Engineer: The target is a DUF2622 domain-containing protein from Cupriavidus: MQYLARITIHNGTYLEYEALHQRMHAIGFVRVIRAANGVRYSLPDATYVGERFEAVAAVQQLVANQAKQAAPMRGTPQVFVCDYNLAAWSGLPVAK

The starting antibody Fv, with heavy (HC) and light (LC) chains each numbered sequentially, is: VH: EVKLEESGGGLVQPGGSMKLSCAASGFTFSEYTMDWVRQSPEKGLEWVAEIRSENLDNAIHYAESVKGRFTVSRDDSKSSVYLQMNSLRAEDTGIYYCSGNQFLYWGQGTLVTVSA VL: QVVLTQSPGIMSASPGEKVTITCSASSSVLFVYWFQQKPGTSPKLWIYSTSNLVSGVPARFRGSGSGTSYSLTISRMEAEDAATYYCQQSVNKPITFGGGTKLEIK

Backbone model:
Amino acid sequence: MQYLARITIHNGTYLEYEALHQRMHAIGFVRVIRAANGVRYSLPDATYVGERFEAVAAVQQLVANQAKQAAPMRGTPQVFVCDYNLAAWSGLPVAK
Amino acid sequence: EVKLEESGGGLVQPGGSMKLSCAASGFTFSEYTMDWVRQSPEKGLEWVAEIRSENLDNAIHYAESVKGRFTVSRDDSKSSVYLQMNSLRAEDTGIYYCSGNQFLYWGQGTLVTVSA
Amino acid sequence: QVVLTQSPGIMSASPGEKVTITCSASSSVLFVYWFQQKPGTSPKLWIYSTSNLVSGVPARFRGSGSGTSYSLTISRMEAEDAATYYCQQSVNKPITFGGGTKLEIK
């Protein structure tokens, strides 16, 4: 299933967000989304898409654990995860 | 019903080449990362290569022991992943599995024997 | 690379016994996966992300741990649990597996 994850680390530092990106990448989440024509776009800050076999509740727990470990000295991170079939967007820059 | 089926294994001399294929069915192949994993009595399970889906970035990673000698590729239109193996060594002997969807799916394996 | 050391290498348990298999990582990892393999078959994903059972895995199985120390526990051994168990980490490339623990029924 395809998932979108959006994460906020309250008062998170640059290094904590870089750690988050590395941890998310390790579990199959990336900060780009591919359009039907093959062009890739950069997602907004701390927004990820990925492919996981688990149900949404289990994916949310996995992502929340990664966010907590990226910034263990912060409060509880805000973590939103949903599955999706279709996505639409505007204003996203073309990736690399 | 998910199925992965490896083929192309066999006996090969050191320094030789071989290409493995893995045909997949029962899931949307283009959406998932595929991996090659090998198994031998001496080394147990050993990850060989990863190729990510077209929907992400098609990233490819190799184990250090095979880097420069092995090439992983995929053809999403045929729901297939391949492993081209060159400059084979005795230590490459083992059962080669293809695995998909973050190691949830496994084929039955194909035996590769590298022997003089 | 991260080396995963499993202990014990081989063990036996009687039906109804509690079984604990350990996996020690040479450096900290975020989580491990566990695989079950029976002779003549391919590995099966058994526990993902340290503690989550794959659908269909019996509730007597438990996964736990963090950092460098992880374990798989069977609360009450059954004959069908006899197999080789492997831990795996995929956090740091290269992806690595433990050497396996062969669990036999007495």
């Amino acid at each position: 299933m395809q998932y979108l994850a959006r994460i906020t680390i309250h008062n998170g530092t640059y290094l904590e967000y870089e750690a988050l990106h590395q941890r998310m990448h390790a579990i199959g989440f990336v900060r780009v989304i591919r359009a039907a024509n093959g062009v890739r776009y950069s997602l907004p800050d701390a927004t990820y898409v990925g492919e996981r076999f688990e149900a949404v509740a289990a994916v949310q727990q996995l992502v929340a654990n990664q966010a907590k470990q990226a910034a263990p000295m912060r409060g509880t991170p805000q973590v939103f995860v949903c599955d999706y079939n279709l996505a639409a967007w505007s204003g996203l820059p073309v990736a690399k | 019903e998910v199925k992965l089926e490896e083929s192309g294994g066999g006996l090969v001399q050191p320094g030789g080449s071989m290409k493995l294929s893995c045909a997949a069915s029962g899931f949307t192949f283009s959406e998932y990362t595929m991996d090659w994993v090998r198994q031998s009595p001496e080394k147990g399970l050993e990850w060989v290569a990863e190729i990510r889906s077209e929907n992400l970035d098609n990233a490819i990673h190799y184990a250090e022991s095979v880097k420069g000698r092995f090439t992983v590729s995929r053809d999403d239109s045929k729901s297939s992943v391949y492993l081209q193996m060159n400059s084979l060594r005795a230590e490459d002997t083992g059962i080669y599995y293809c695995s998909g969807n973050q190691f949830l799916y496994w084929g039955q394996g194909t035996l590769v024997t590298v022997s003089a | 690379q991260v080396v995963l050391t499993q202990s014990p290498g081989i063990m036996s348990a009687s039906p109804g016994e509690k079984v604990t298999i350990t996996c020690s990582a040479s450096s900290s990892v975020l989580f491990v996966y566990w695989f079950q393999q029976k002779p003549g078959t391919s590995p099966k994903l058994w526990i993902y992300s340290t503690s989550n059972l794959v659908s269909g895995v019996p509730a007597r199985f438990r996964g736990s741990g963090s950092g460098t120390s992880y374990s798989l526990t069977i609360s009450r051994m059954e004959a069908e649990d006899a197999a080789t168990y492997y831990c795996q980490q995929s956090v740091n490339k290269p992806i690595t597996f433990g050497g396996g623990t062969k669990l036999e029924i007495k």

Analyst: None of these binders has been made or tested, so every structure and binding effect is a prediction.

Engineer: The first design is HC E54V + HC N101D + LC F31D. HC Glu54 hydrogen-bonds through its backbone to target Arg40, HC Asn101 grazes target Phe53, and LC Phe31 has no steady contact. Does this leave binding intact?

Analyst: No, it is predicted to impair binding, so the start remains the working design. The variant has no reliable placement on the target, and no single mutation can be blamed.

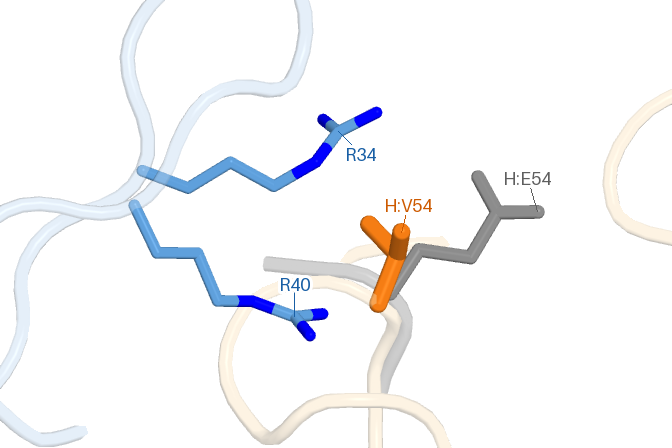
HC E54V overlaid on the earlier pose near target Arg34 and Arg40, with the old side chain gray, the new one orange and target residues blue. Throughout, dashed lines are the polar contacts of just the one model drawn; some don't hold up in repeat predictions, and the text doesn't count them.

Engineer: LC Tyr33 only brushes target Arg52. Tell me whether LC Y33F gains or loses affinity.

Analyst: It loses predicted affinity, and its position becomes uncertain. The hydroxyl may matter, since that is all phenylalanine lacks.

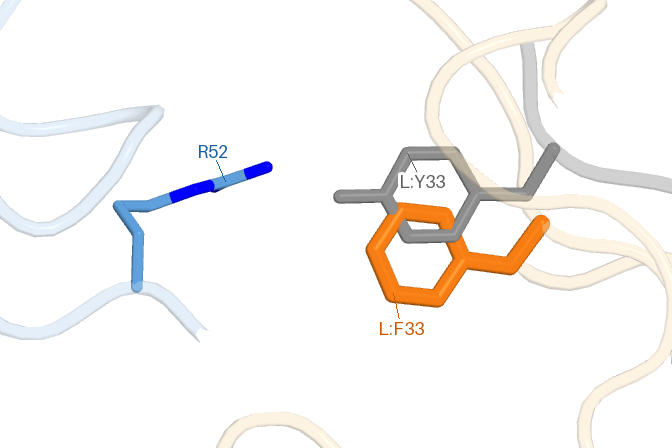
LC Y33F with target Arg52.

Engineer: True or false: LC F31Y, on its own at that position without steady contact, would boost affinity.

Analyst: False; predicted affinity goes down. No dependable binding arrangement emerges, and the contacts don't explain why an added hydroxyl hurts.

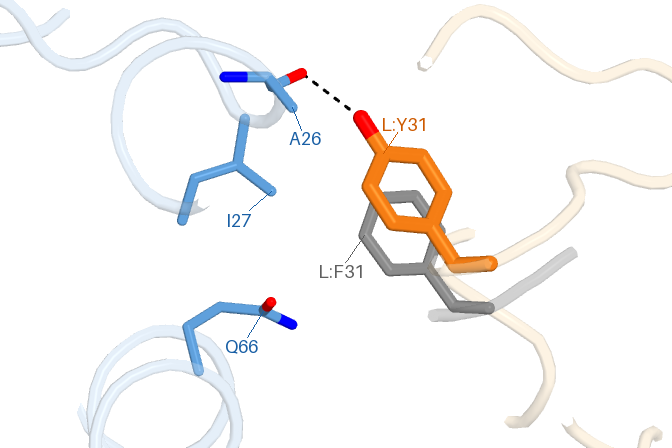
LC F31Y with target Ala26, Ile27 and Gln66.

Engineer: LC Asn52, in CDR-L2, has no lasting contact either. Does LC N52D hold onto the target as well as before?

Analyst: No, it is expected to hold on less well. The mutation adds negative charge with little change in shape, but with the complex unresolved, the cause is unclear.

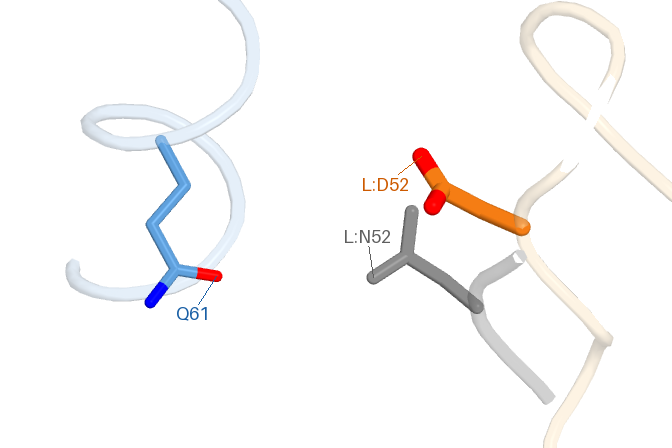
LC N52D with target Gln61.

Engineer: LC Leu30, in CDR-L1, also lacks a steady partner. Does LC L30A help or hurt?

Analyst: It hurts the predicted binding and leaves the docking uncertain. Alanine offers less hydrophobic surface, though no lost contact accounts for the result. We still have the starting design.

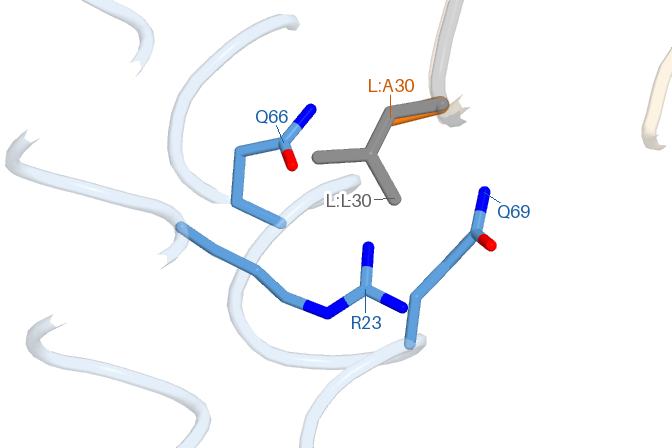
LC L30A overlaid on the earlier pose near target Arg23, Gln66 and Gln69.

Engineer: What's the verdict on HC E54K + LC V91E + LC K93L? HC Glu54 has its backbone bond to target Arg40, while LC Val91 and Lys93, in CDR-L3, touch nothing consistently.

Analyst: Favorable: much stronger predicted binding, making this the working design. LC Glu91 lies against target Leu62, hydrogen-bonds to target Asn65 and makes a backbone hydrogen bond with target Gln66. LC Leu93 covers target Ala26, and HC Lys54 rests against target Arg34.

Elsewhere, HC Asp57 gains a salt bridge with target Arg40, and HC His61 a hydrogen bond to target His25. HC Gln102 trades its bond to the backbone of target Glu51 for one to target Glu54. Anchoring CDR-L3 on the target's helices plausibly settles the whole interface, but the mutations share the credit.

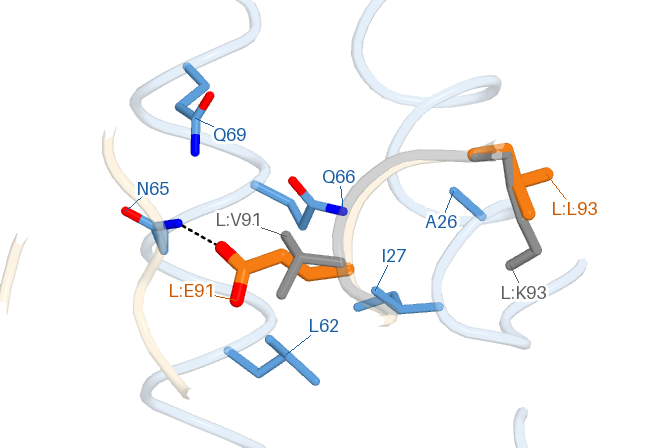
LC V91E + LC K93L with target Ala26, Leu62, Asn65 and Gln66.

Engineer: LC Phe31 now sits against target Ala58 and Leu62. Does LC F31M leave binding intact?

Analyst: No, predicted binding is severely impaired, with no trustworthy pose. Methionine is hydrophobic but flexible, and probably cannot replace a rigid ring on this nonpolar patch.

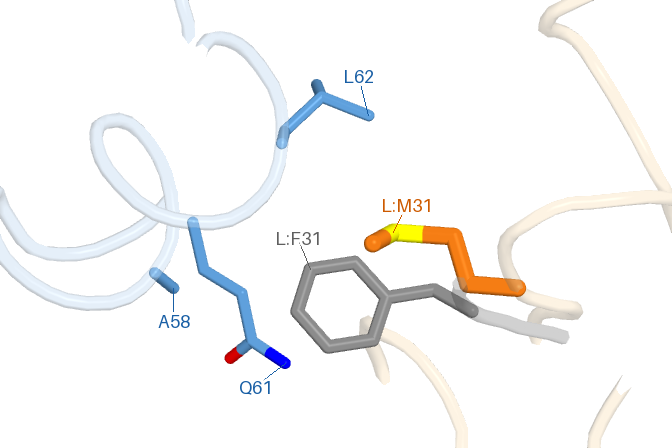
LC F31M with target Ala58, Gln61 and Leu62.

Engineer: Does LC F31L, replacing the same ring, gain or lose affinity?

Analyst: It loses a great deal of predicted affinity, again without a settled pose. Hydrophobicity alone seems insufficient. Given the earlier tyrosine result, the site likely favors a flat ring with no polar tip, so LC Phe31 stays.

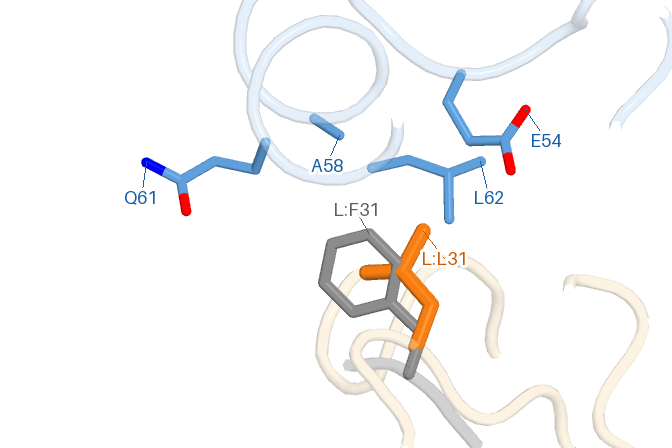
LC F31L with target Ala58, Gln61 and Leu62.

Engineer: HC Leu104, in CDR-H3, makes no regular target contact. True or false: HC L104Q would boost affinity.

Analyst: True, predicted affinity goes up, and we carry it forward. HC Gln104 meets target Phe53, as LC Tyr33 now does, and HC Leu56 gains contact with target Gly28. Glutamine's longer reach may let it lie against the ring while its amide stays in water.

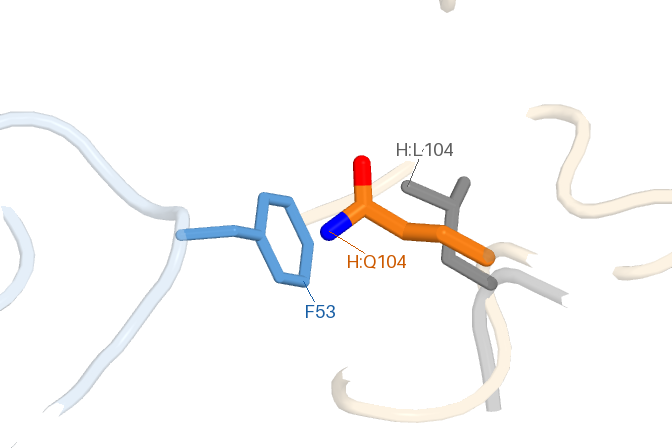
HC L104Q with target Phe53.

Engineer: Besides touching target Phe53, LC Tyr33 hydrogen-bonds to target Glu54. Does LC Y33F hold on as well in this setting?

Analyst: No, its modelled hold is weaker, so tyrosine stays. The ring still meets target Phe53, but the hydrogen bond is gone, which suggests the hydroxyl contributes.

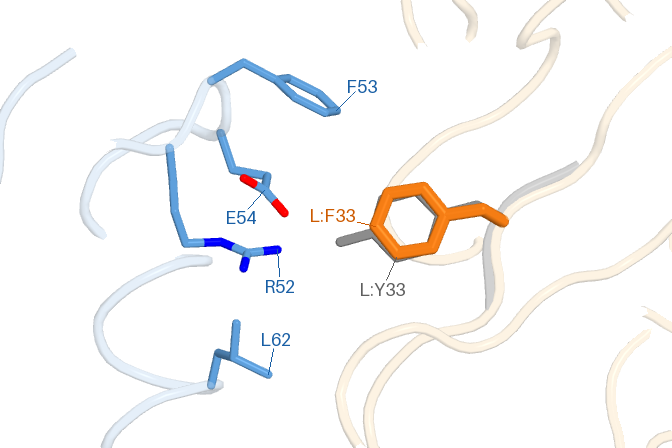
LC Y33F with target Arg52, Phe53 and Glu54.

Engineer: HC Asp57 lies against target Arg40 and forms a salt bridge with it. Does HC D57W help or hurt?

Analyst: It hurts, by prediction, and is dropped. Tryptophan contacts target Val32 and Arg40, and HC Asn55 gains a hydrogen bond to target Glu51. These apparently fail to repay the lost charge pairing.

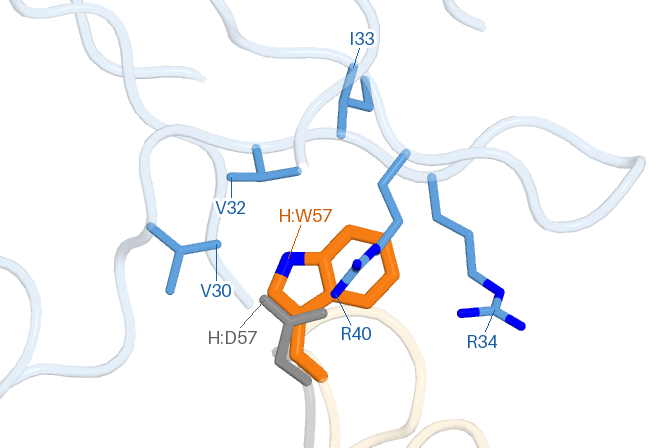
HC D57W with target Val32 and Arg40.

Engineer: Next is HC Y32Q + HC K54T + HC Q102I. HC Tyr32 skims target Glu51, and HC Lys54 touches target Arg34. HC Gln102 lies along target Arg52 and Phe53, hydrogen-bonding to the latter's backbone and to target Glu54. What's the verdict?

Analyst: Unfavorable: far weaker predicted binding. HC Gln32 and Thr54 keep their predecessors' contacts, while HC Ile102 keeps the packing but loses the hydrogen bonds. That loss is the likeliest cause, though it isn't isolated here.

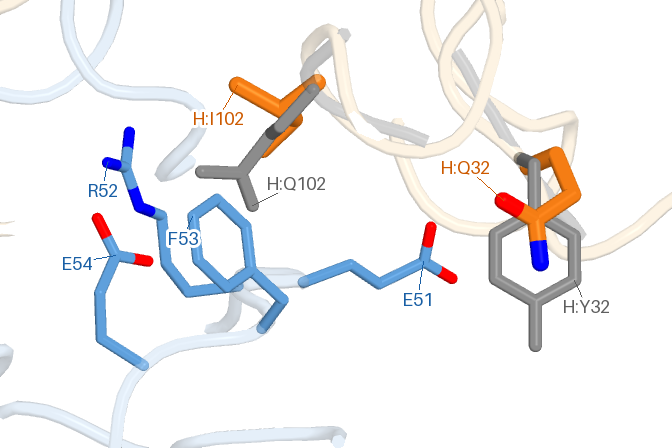
HC Q102I + HC Y32Q with target Glu51, Arg52, Phe53 and Glu54.

Engineer: HC K54E restores the original residue beside target Arg34. Does it leave binding intact?

Analyst: Yes, predicted binding is essentially untouched, and the working design keeps lysine. Glutamate forms a salt bridge with target Arg34, perhaps too exposed to add much. This suggests the earlier large gain came from the LC V91E + LC K93L pair.

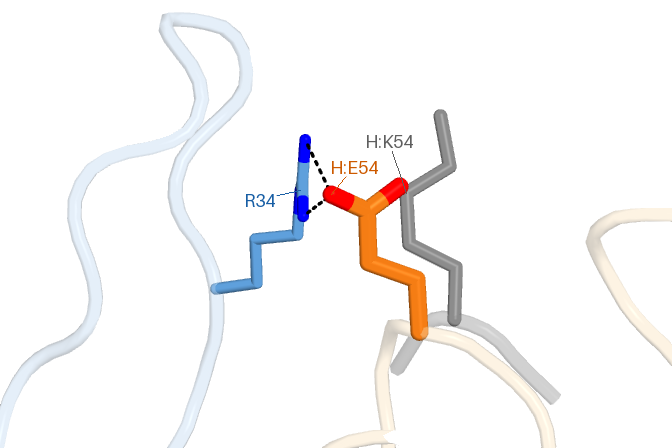
HC K54E with target Arg34.

Engineer: Tell me whether HC Q102N + LC E91V + LC L93K gains or loses affinity. It shortens HC Gln102 at the target's Arg52–Glu54 stretch, and replaces LC Glu91 at target Leu62, Asn65 and Gln66, and LC Leu93 at target Ala26.

Analyst: Predicted affinity falls sharply, and the binder has no convincing placement. Undoing the CDR-L3 pair could explain that, but asparagine's shorter reach may also contribute.

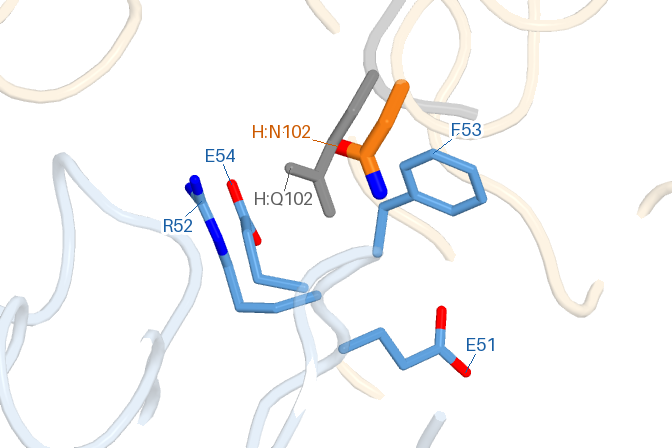
HC Q102N with target Glu51, Arg52, Phe53 and Glu54.

Engineer: True or false: LC E91I alone, at those same Leu62, Asn65 and Gln66 contacts on the target, would boost affinity.

Analyst: False; predicted affinity drops steeply, and the pose is unreliable. Like the original valine, isoleucine is branched and nonpolar, unable to hydrogen-bond through its side chain. Glutamate's reach and polar tip seem important even with LC Leu93 present.

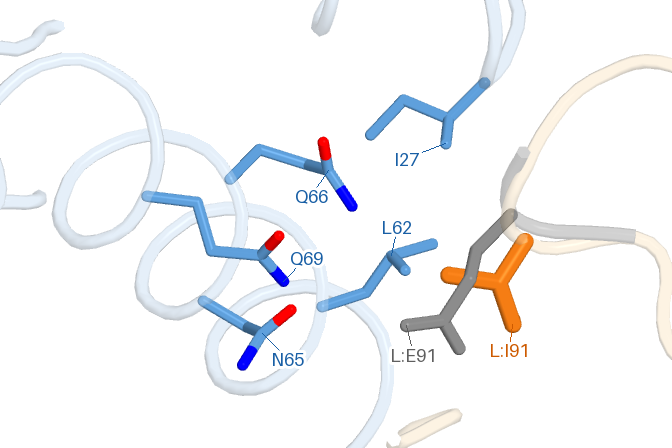
LC E91I with target Leu62, Asn65 and Gln66.

Engineer: Back to LC Tyr33, with its ring at target Phe53 and its hydrogen bond to target Glu54. Does LC Y33R hold on as well?

Analyst: No, it is predicted to hold on less well, so it isn't kept. Arginine retains the Phe53 contact and forms a salt bridge with target Glu54, but brings positive charge close to target Arg52. HC Gln102 swaps its bonds to target Phe53 and Glu54 for one to the backbone of target Glu51, and LC Glu91 loses its bond to target Asn65. A neutral donor probably suits this mix of charges better.

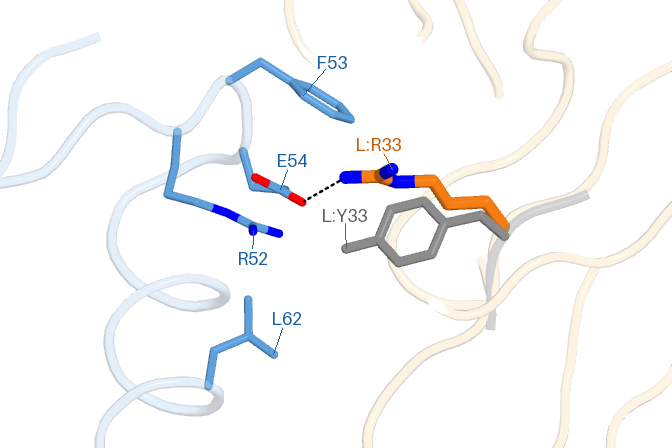
LC Y33R with target Arg52, Phe53 and Glu54.

Engineer: LC Ser90 makes only glancing contact with target Ala26 and Arg52. Does LC S90N help or hurt?

Analyst: It helps the predicted binding and joins the working design. LC Asn90 hydrogen-bonds to target Arg52. So does LC Tyr33, which also settles against target Glu54, while HC Gln102 exchanges its bond to that glutamate for one to the backbone of target Glu51. Asparagine likely reaches the arginine better than serine can.

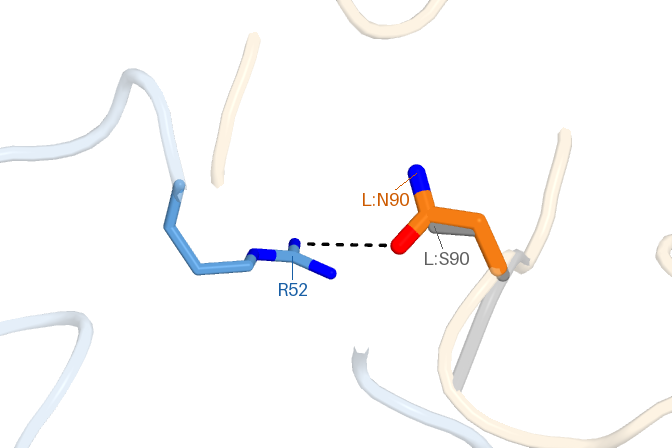
LC S90N with target Arg52.

Engineer: What's the verdict on LC N90W, replacing that hydrogen-bonding partner of target Arg52?

Analyst: Unfavorable: much weaker predicted binding, so asparagine stays. Tryptophan leans on target Arg52 without the hydrogen bond. LC Phe31 loses contact with target Gln61, and LC Tyr33 no longer nestles against target Glu54, suggesting that the bulk displaces its neighbors.

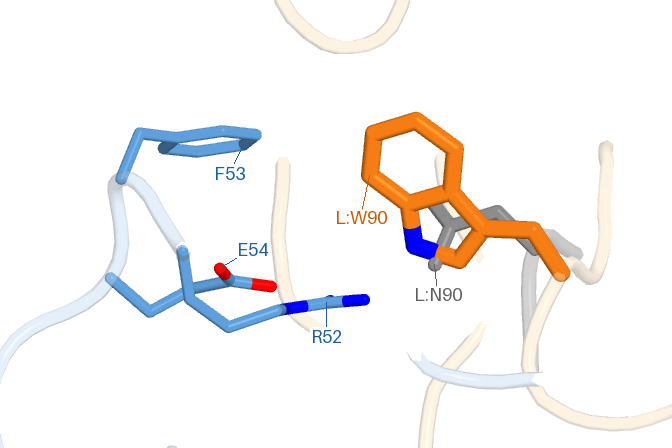
LC N90W with target Arg52, Phe53 and Glu54.

Engineer: Which design is best overall?

Analyst: The one with HC E54K + HC L104Q + LC S90N + LC V91E + LC K93L. It has a confidently modelled interface and far better predicted binding than the start: VH: EVKLEESGGGLVQPGGSMKLSCAASGFTFSEYTMDWVRQSPEKGLEWVAEIRSKNLDNAIHYAESVKGRFTVSRDDSKSSVYLQMNSLRAEDTGIYYCSGNQFQYWGQGTLVTVSA VL: QVVLTQSPGIMSASPGEKVTITCSASSSVLFVYWFQQKPGTSPKLWIYSTSNLVSGVPARFRGSGSGTSYSLTISRMEAEDAATYYCQQNENLPITFGGGTKLEIK

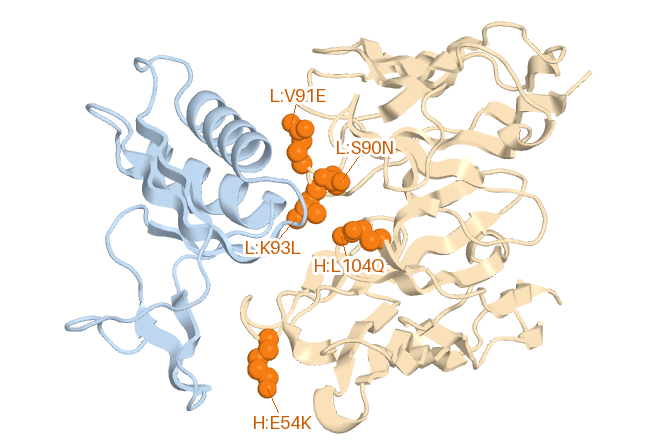
The final complex, with the target pale blue, the binder pale orange and side chains that differ from the start as orange spheres.

Engineer: What does this target want from a binder?

Analyst: Around target Glu51 to Glu54, the predictions favor neutral hydrogen-bonding side chains: LC Tyr33, LC Asn90 and probably HC Gln102. HC Gln104, LC Leu45 and LC Tyr48 help surround target Phe53.

On the helix spanning target Ala58 to Gln66, they favor a plain aromatic ring at LC 31 and glutamate at LC 91, with LC Leu30 alongside. LC Leu93 covers target Ala26, though its own contribution is never isolated.

HC Arg52 and His61 hydrogen-bond around target His25, and target Arg40 appears to prefer an acidic partner at HC 57. HC 54 accepts either charge.

The predictions argue against replacing the LC 31 ring with an aliphatic chain, putting positive charge at LC 33, or crowding LC 90. Above all, they discourage trading polar partners for hydrophobic surface, since a variant can keep its packing and still be expected to bind less well.